Engineer: This site on the DUF3782 domain-containing protein from Moorena sets a helix with exposed hydrophobic side chains beside strands and loops bearing both kinds of charge. How does one minibinder cover the greasy surface and also suit its polar surroundings?

The target sequence is MTDSITLDDFYKLFQESERQRQETERILRESLERSRHEFQQNLAESRAEFDRRAAEADRRLARVEAIAAQTNQAVNALTSRWGNFVENLVAPAVVRLFQERGILVTAIFQRVKARAGSQNLEIDILAVNTNVAVAVEVKSRLTQKNLRQFLTNLEQFKTIMPHYKNYRLYGAVAAIEIDGDVDKFAYNQGLFVIQQAGESVLISNAPDFEPRAW

The starting binder, with 91 residues, is MSKKDKETLKEFDEILDFIEKLFDGNEKPNHEKLQAAVNIIKNTKDRKVLIKIYEKVKKLFKKLKKKATKENKDVFNFVKLLYKAAKALLE

Predicted complex (target, then binder):
Amino acid sequence: MTDSITLDDFYKLFQESERQRQETERILRESLERSRHEFQQNLAESRAEFDRRAAEADRRLARVEAIAAQTNQAVNALTSRWGNFVENLVAPAVVRLFQERGILVTAIFQRVKARAGSQNLEIDILAVNTNVAVAVEVKSRLTQKNLRQFLTNLEQFKTIMPHYKNYRLYGAVAAIEIDGDVDKFAYNQGLFVIQQAGESVLISNAPDFEPRAW
Amino acid sequence: MSKKDKETLKEFDEILDFIEKLFDGNEKPNHEKLQAAVNIIKNTKDRKVLIKIYEKVKKLFKKLKKKATKENKDVFNFVKLLYKAAKALLE
């Protein structure tokens, strides 16, 4: 039979139990403190990474916006010079310019489009009166190639638009830029040339120029 | 590459052909087409597609640089900006 537990044995068991409880409590406290530090450290690292990625995204966005602004300005620069030349310089002056040359046109049509079967014709400005017409082609840059194309269009004009069959048809080119001696080639082909002169336009042909009729 | 990506690259090729004709004096300025070039570069998210766009613009830029004059400098400068934009977005 086992002996009964003495008061001394009970006291020793109690003291050992209390030591184990205190040791367990210490271990739990240290474990919880470690977990708290690890969690706070992980949270700080996650926030630092988020901040870094946010700053990078902000810089990328700023770069995209700067590129967009620069390219939009370039598009506007390319297209506004053309629109101003056509709408504010050439088109308002056409009647005056040709009347000064004895070609008595009175009405202007812009962006005239015609089709006959598979043939197409686009005229930037068509100035007319009862029996006279001037077809004006407007170029940002006048080259020998695009001038020859316009001459071909004039040859086809009355075929595509037979209403003008009995009109006296003249041709003109208006240009912001002219390559080399292309203006002299235009004169020799019987075309008027309209050039910008300061804030206005003029016919650059000699006063005694004899235009071709198509 | 996706079907949409192939269509975007084809559209971009057509726009670059238009820009080259504009440089040569064989086209008229067209705000919508020029803006489309800008929008394609700006909006392309796929890096592989953007690299192809960059190579196409780089090729045109180098071709036009040899031929630039005062008469076509505005078109050349626009192509230069497209090139710089594509390059910056890849870096």

Analyst: We can compare variants, each against the baseline, meaning the best design so far. All structures and binding outcomes here are a model's predictions, and none is an experimental measurement.

Engineer: The first trial changes Q to Y at position 35, in binder helix 2, where glutamine hydrogen bonds to target N72. What happens?

Analyst: It ranks worse, so glutamine stays. The variant has no reliable placement on the target, but a rigid aromatic ring may be unable to reproduce the flexible amide's hydrogen bond.

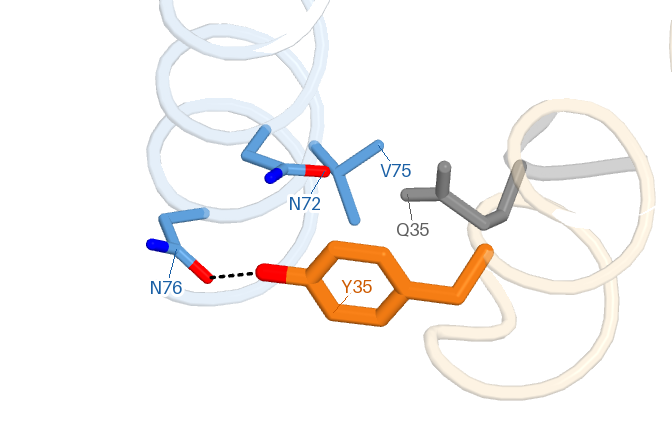
Q to Y at position 35 near target N72, V75 and N76, with the old side chain gray, the new one orange and target residues blue. In every panel, a dashed line is a polar contact in that particular model; the text counts only contacts that most of the models share.

Engineer: Binder D74, in helix 4, lies against target L78 and forms a salt bridge with R81. What about D to W at position 74?

Analyst: That is computed to be unfavorable. The new geometry is uncertain, though losing the charge that pairs with R81 is a plausible cost.

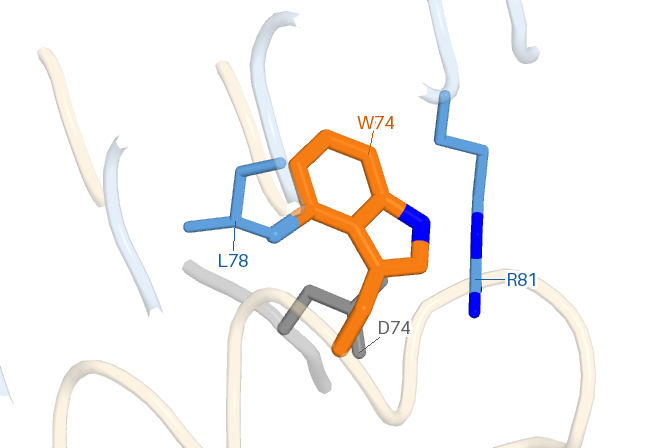
D to W at position 74, with target L78 and R81.

Engineer: And E to K at position 71? That loop glutamate rests against another acid, target E177.

Analyst: It ranks about the same, and the baseline keeps glutamate. Opposite charges might be expected to help, but there is no dependable structure to show whether they meet.

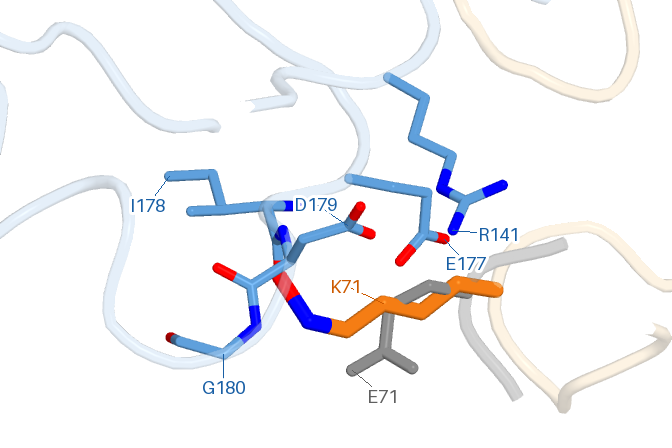
E to K at position 71, with target R141, E177 and D179.

Engineer: Binder K62, in helix 3, has no consistent contact with the target. How does K to E at position 62 fare?

Analyst: It comes out level and is not kept. The binding arrangement is unresolved, but little change fits a position away from the interface.

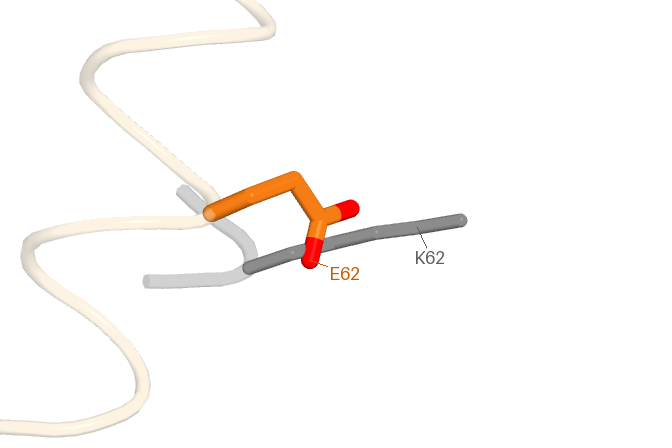
K to E at position 62, with no target residue near enough to draw.

Engineer: Next is N to E at position 26, a loop residue that only grazes target K145.

Analyst: This comes out ahead in the prediction and becomes the baseline. Glutamate lies along K145 and forms a salt bridge with it. Its extra reach and negative charge probably turn a marginal contact into a useful one.

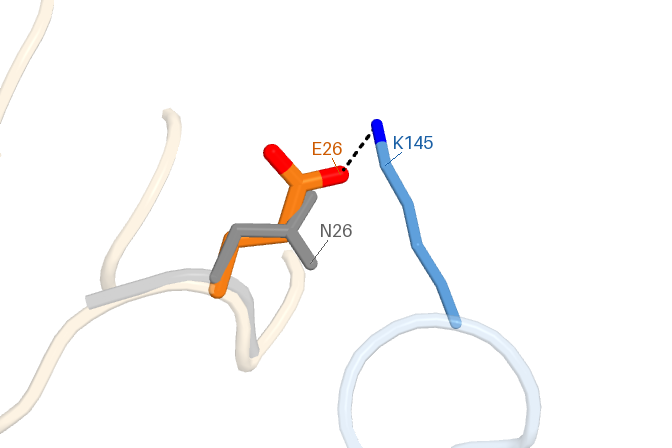
N to E at position 26, with target K145.

Engineer: In the same loop, binder P29 sits against target T79 and W82. What does P to D at position 29 do?

Analyst: It ranks worse, and its contacts cannot be assigned reliably. Proline restricts the backbone and offers a nonpolar ring to W82, so aspartate may sacrifice both loop shape and packing.

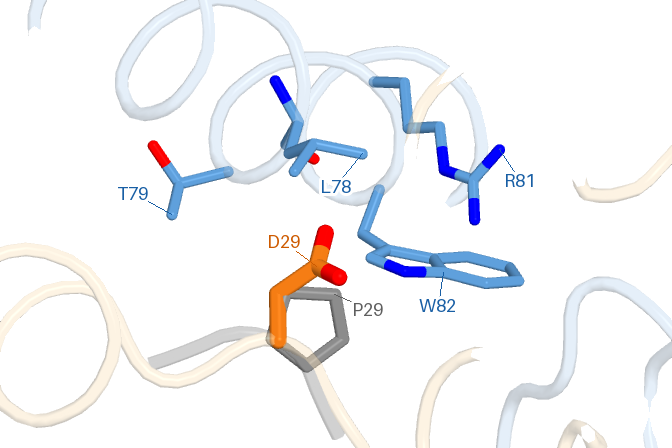
P to D at position 29, with target T79 and W82.

Engineer: Binder H31, in helix 2, touches target V75 and T79 and hydrogen bonds to N76. What about H to K at position 31?

Analyst: The ranking is essentially unchanged, so histidine stays. Lysine keeps the N76 hydrogen bond but loses the other contacts. Elsewhere, binder K42 gains target V64, and binder L89 shifts from target V64 to I67. The retained bond may be what matters, although those shifts could also compensate.

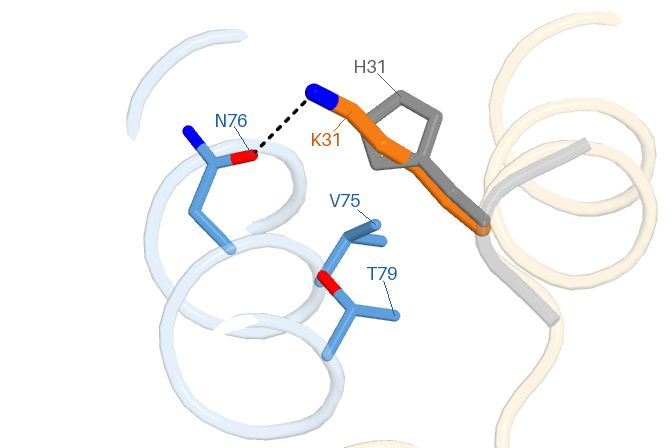
H to K at position 31, with target V75, N76 and T79.

Engineer: Then take H to L at position 31, replacing that same histidine beside target V75, N76 and T79.

Analyst: Leucine comes out behind in the prediction. No trustworthy arrangement emerges, but its side chain cannot hydrogen bond to N76, which may explain the result.

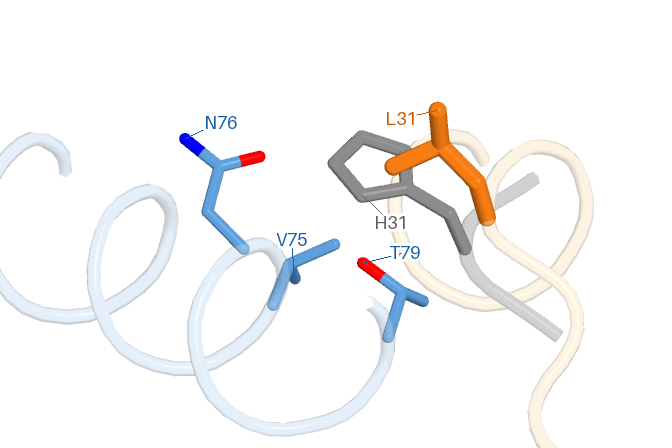
H to L at position 31, with target V75, N76 and T79.

Engineer: Binder E26 now pairs with target K145. How does E to W at position 26 compare?

Analyst: It is computed to be unfavorable, so glutamate remains. Where the tryptophan would sit is unclear. With glutamate ahead of both asparagine and tryptophan, charge seems more useful here than bulk.

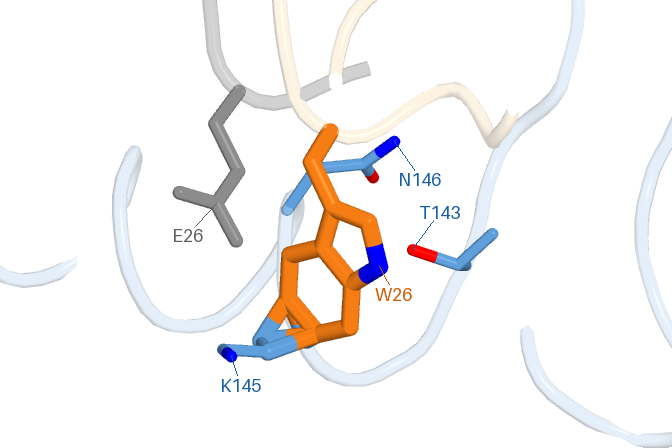
E to W at position 26, with target T143, K145 and N146.

Engineer: What about H to F at position 31? It puts a different ring where histidine meets target V75 and T79 and bonds to N76.

Analyst: That ranks worse, with no well-defined complex. Phenylalanine lacks histidine's polar nitrogens, which suggests that a ring alone is insufficient.

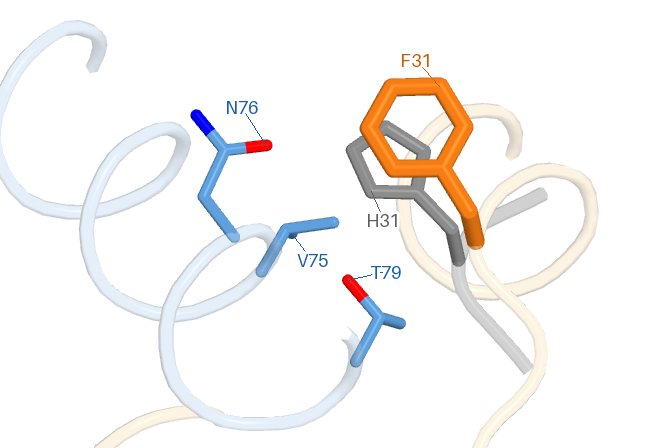
H to F at position 31, with target V75, N76 and T79.

Engineer: And H to S at position 31, swapping the ring that bonds to target N76 for a small hydroxyl side chain?

Analyst: It also ranks worse. Its contacts are uncertain, but serine may be too short. Histidine and lysine both reach N76 with a polar group, so this position appears to need length as well as polarity.

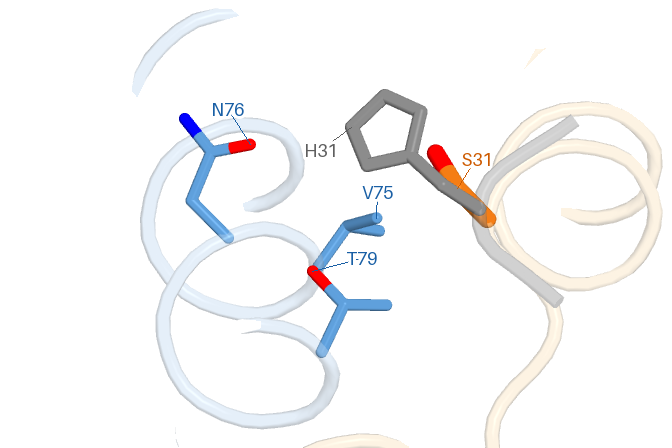
H to S at position 31, with target V75, N76 and T79.

Engineer: Binder loop residue K28 touches target W82 and forms salt bridges with D124 and E137, while lying near the target's positive K139. What follows from K to D at position 28?

Analyst: It ranks far better and joins E26 in the baseline. Aspartate keeps the W82 contact, settles against K139 in a salt bridge, and hydrogen bonds to both the backbone and side chain of target S140. Binder F78 also gains contact with target T71. Replacing repulsion with attraction, together with those hydrogen bonds, probably outweighs the lost salt bridges. A residue that already has charged partners can still suit its surroundings poorly.

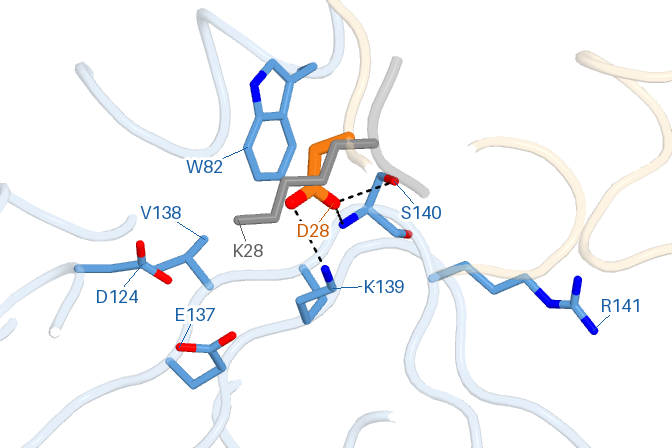
K to D at position 28, with target W82, D124, E137, K139 and S140.

Engineer: From there, consider D to F at position 28, where aspartate engages target W82, K139 and S140.

Analyst: That comes out far behind in the prediction, and aspartate stays. The model cannot place this variant with confidence. Phenylalanine could in principle stack with W82, but its side chain offers neither charge nor hydrogen bonds, which is the likely cost.

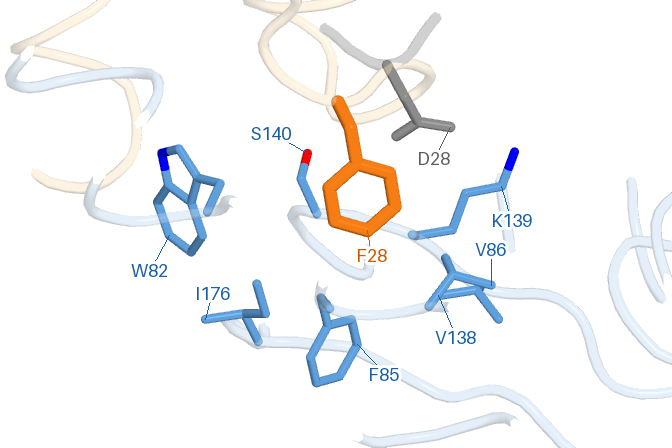
D to F at position 28, with target W82, K139 and S140.

Engineer: What about R to K at position 47, in binder helix 3? The arginine makes no lasting target contact.

Analyst: It ranks about the same and is not carried forward. Lysine makes no lasting contact either, as might be expected for a conservative swap outside the interface.

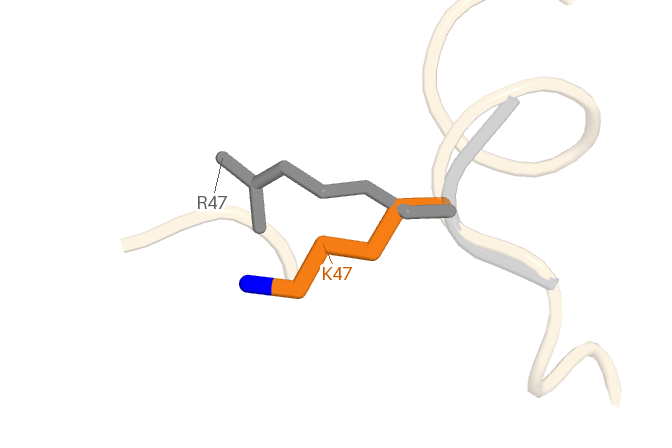
R to K at position 47, with no target residue near enough to draw.

Engineer: Binder L34, in helix 2, nestles against target V75 and L78. How does L to F at position 34 do?

Analyst: It is computed to be strongly unfavorable, so leucine stays. Phenylalanine keeps those neighbors and adds target T79, but binder P29 loses T79, binder F78 loses target T71, and binder K84 loses target I67. The larger ring probably shifts the binder, gaining local contact at the expense of the wider fit.

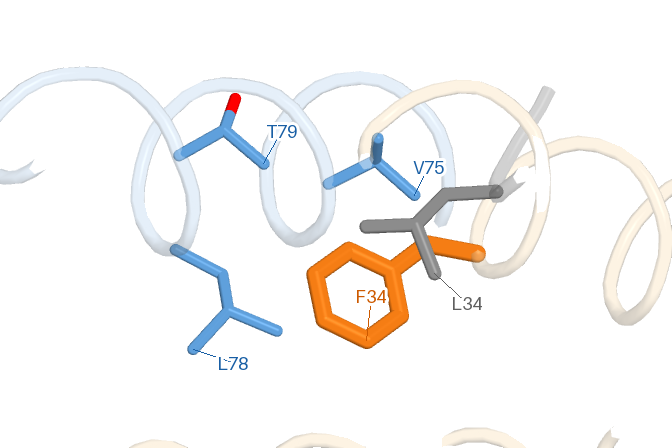
L to F at position 34, with target V75, L78 and T79.

Engineer: Binder A85, in helix 4, just brushes target I67. What about A to L at position 85?

Analyst: It ranks better and is kept. Leucine fits against target I67 and A68, although a backbone hydrogen bond between binder E91 and target R60 disappears. The longer nonpolar side chain likely fills space that alanine leaves open, burying enough hydrophobic surface to outweigh that loss.

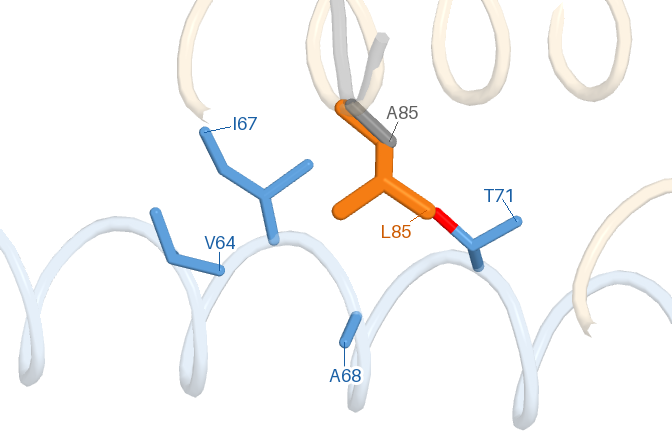
A to L at position 85, with target V64, I67, A68 and T71.

Engineer: Which design is best overall?

Analyst: The one combining N to E at position 26, K to D at position 28 and A to L at position 85. It ranks far better than the start, and its interface is predicted with confidence.

Its sequence is MSKKDKETLKEFDEILDFIEKLFDGEEDPNHEKLQAAVNIIKNTKDRKVLIKIYEKVKKLFKKLKKKATKENKDVFNFVKLLYKLAKALLE

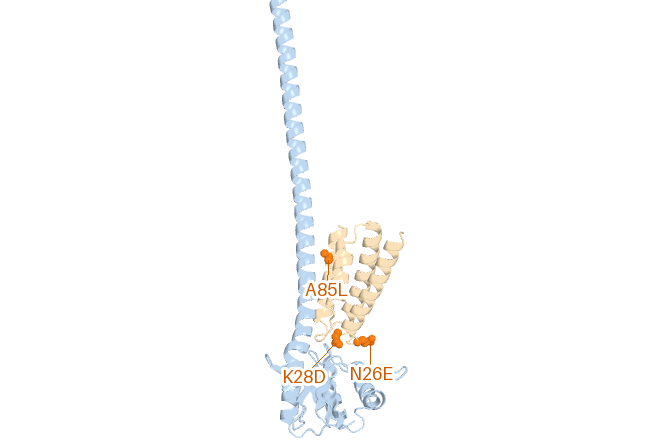
The final complex, with the target pale blue, the binder pale orange and side chains that differ from the start as orange spheres.

Engineer: So what does this target want from a binder?

Analyst: The predictions favor acidic loop residues facing the target's lysines: binder E26 for K145, and especially binder D28 for K139 and neighboring S140. That preference is specific to position, since proline does better than aspartate at 29.

Along the target helix, they favor nonpolar side chains sized to the available room, with leucine at 34 against V75 and L78, and leucine at 85 against I67 and A68. Binder V38, F78 and L81 also line this face, though no trial tests them. Around it, they favor a polar side chain at 31 long enough to reach target N76, glutamine at 35 for target N72, and aspartate at 74 for target R81.

They disfavor lysine at 28, nonpolar or very short residues at 31, phenylalanine in place of leucine at 34, and aromatic replacements for the polar partners at 26, 28, 35 and 74.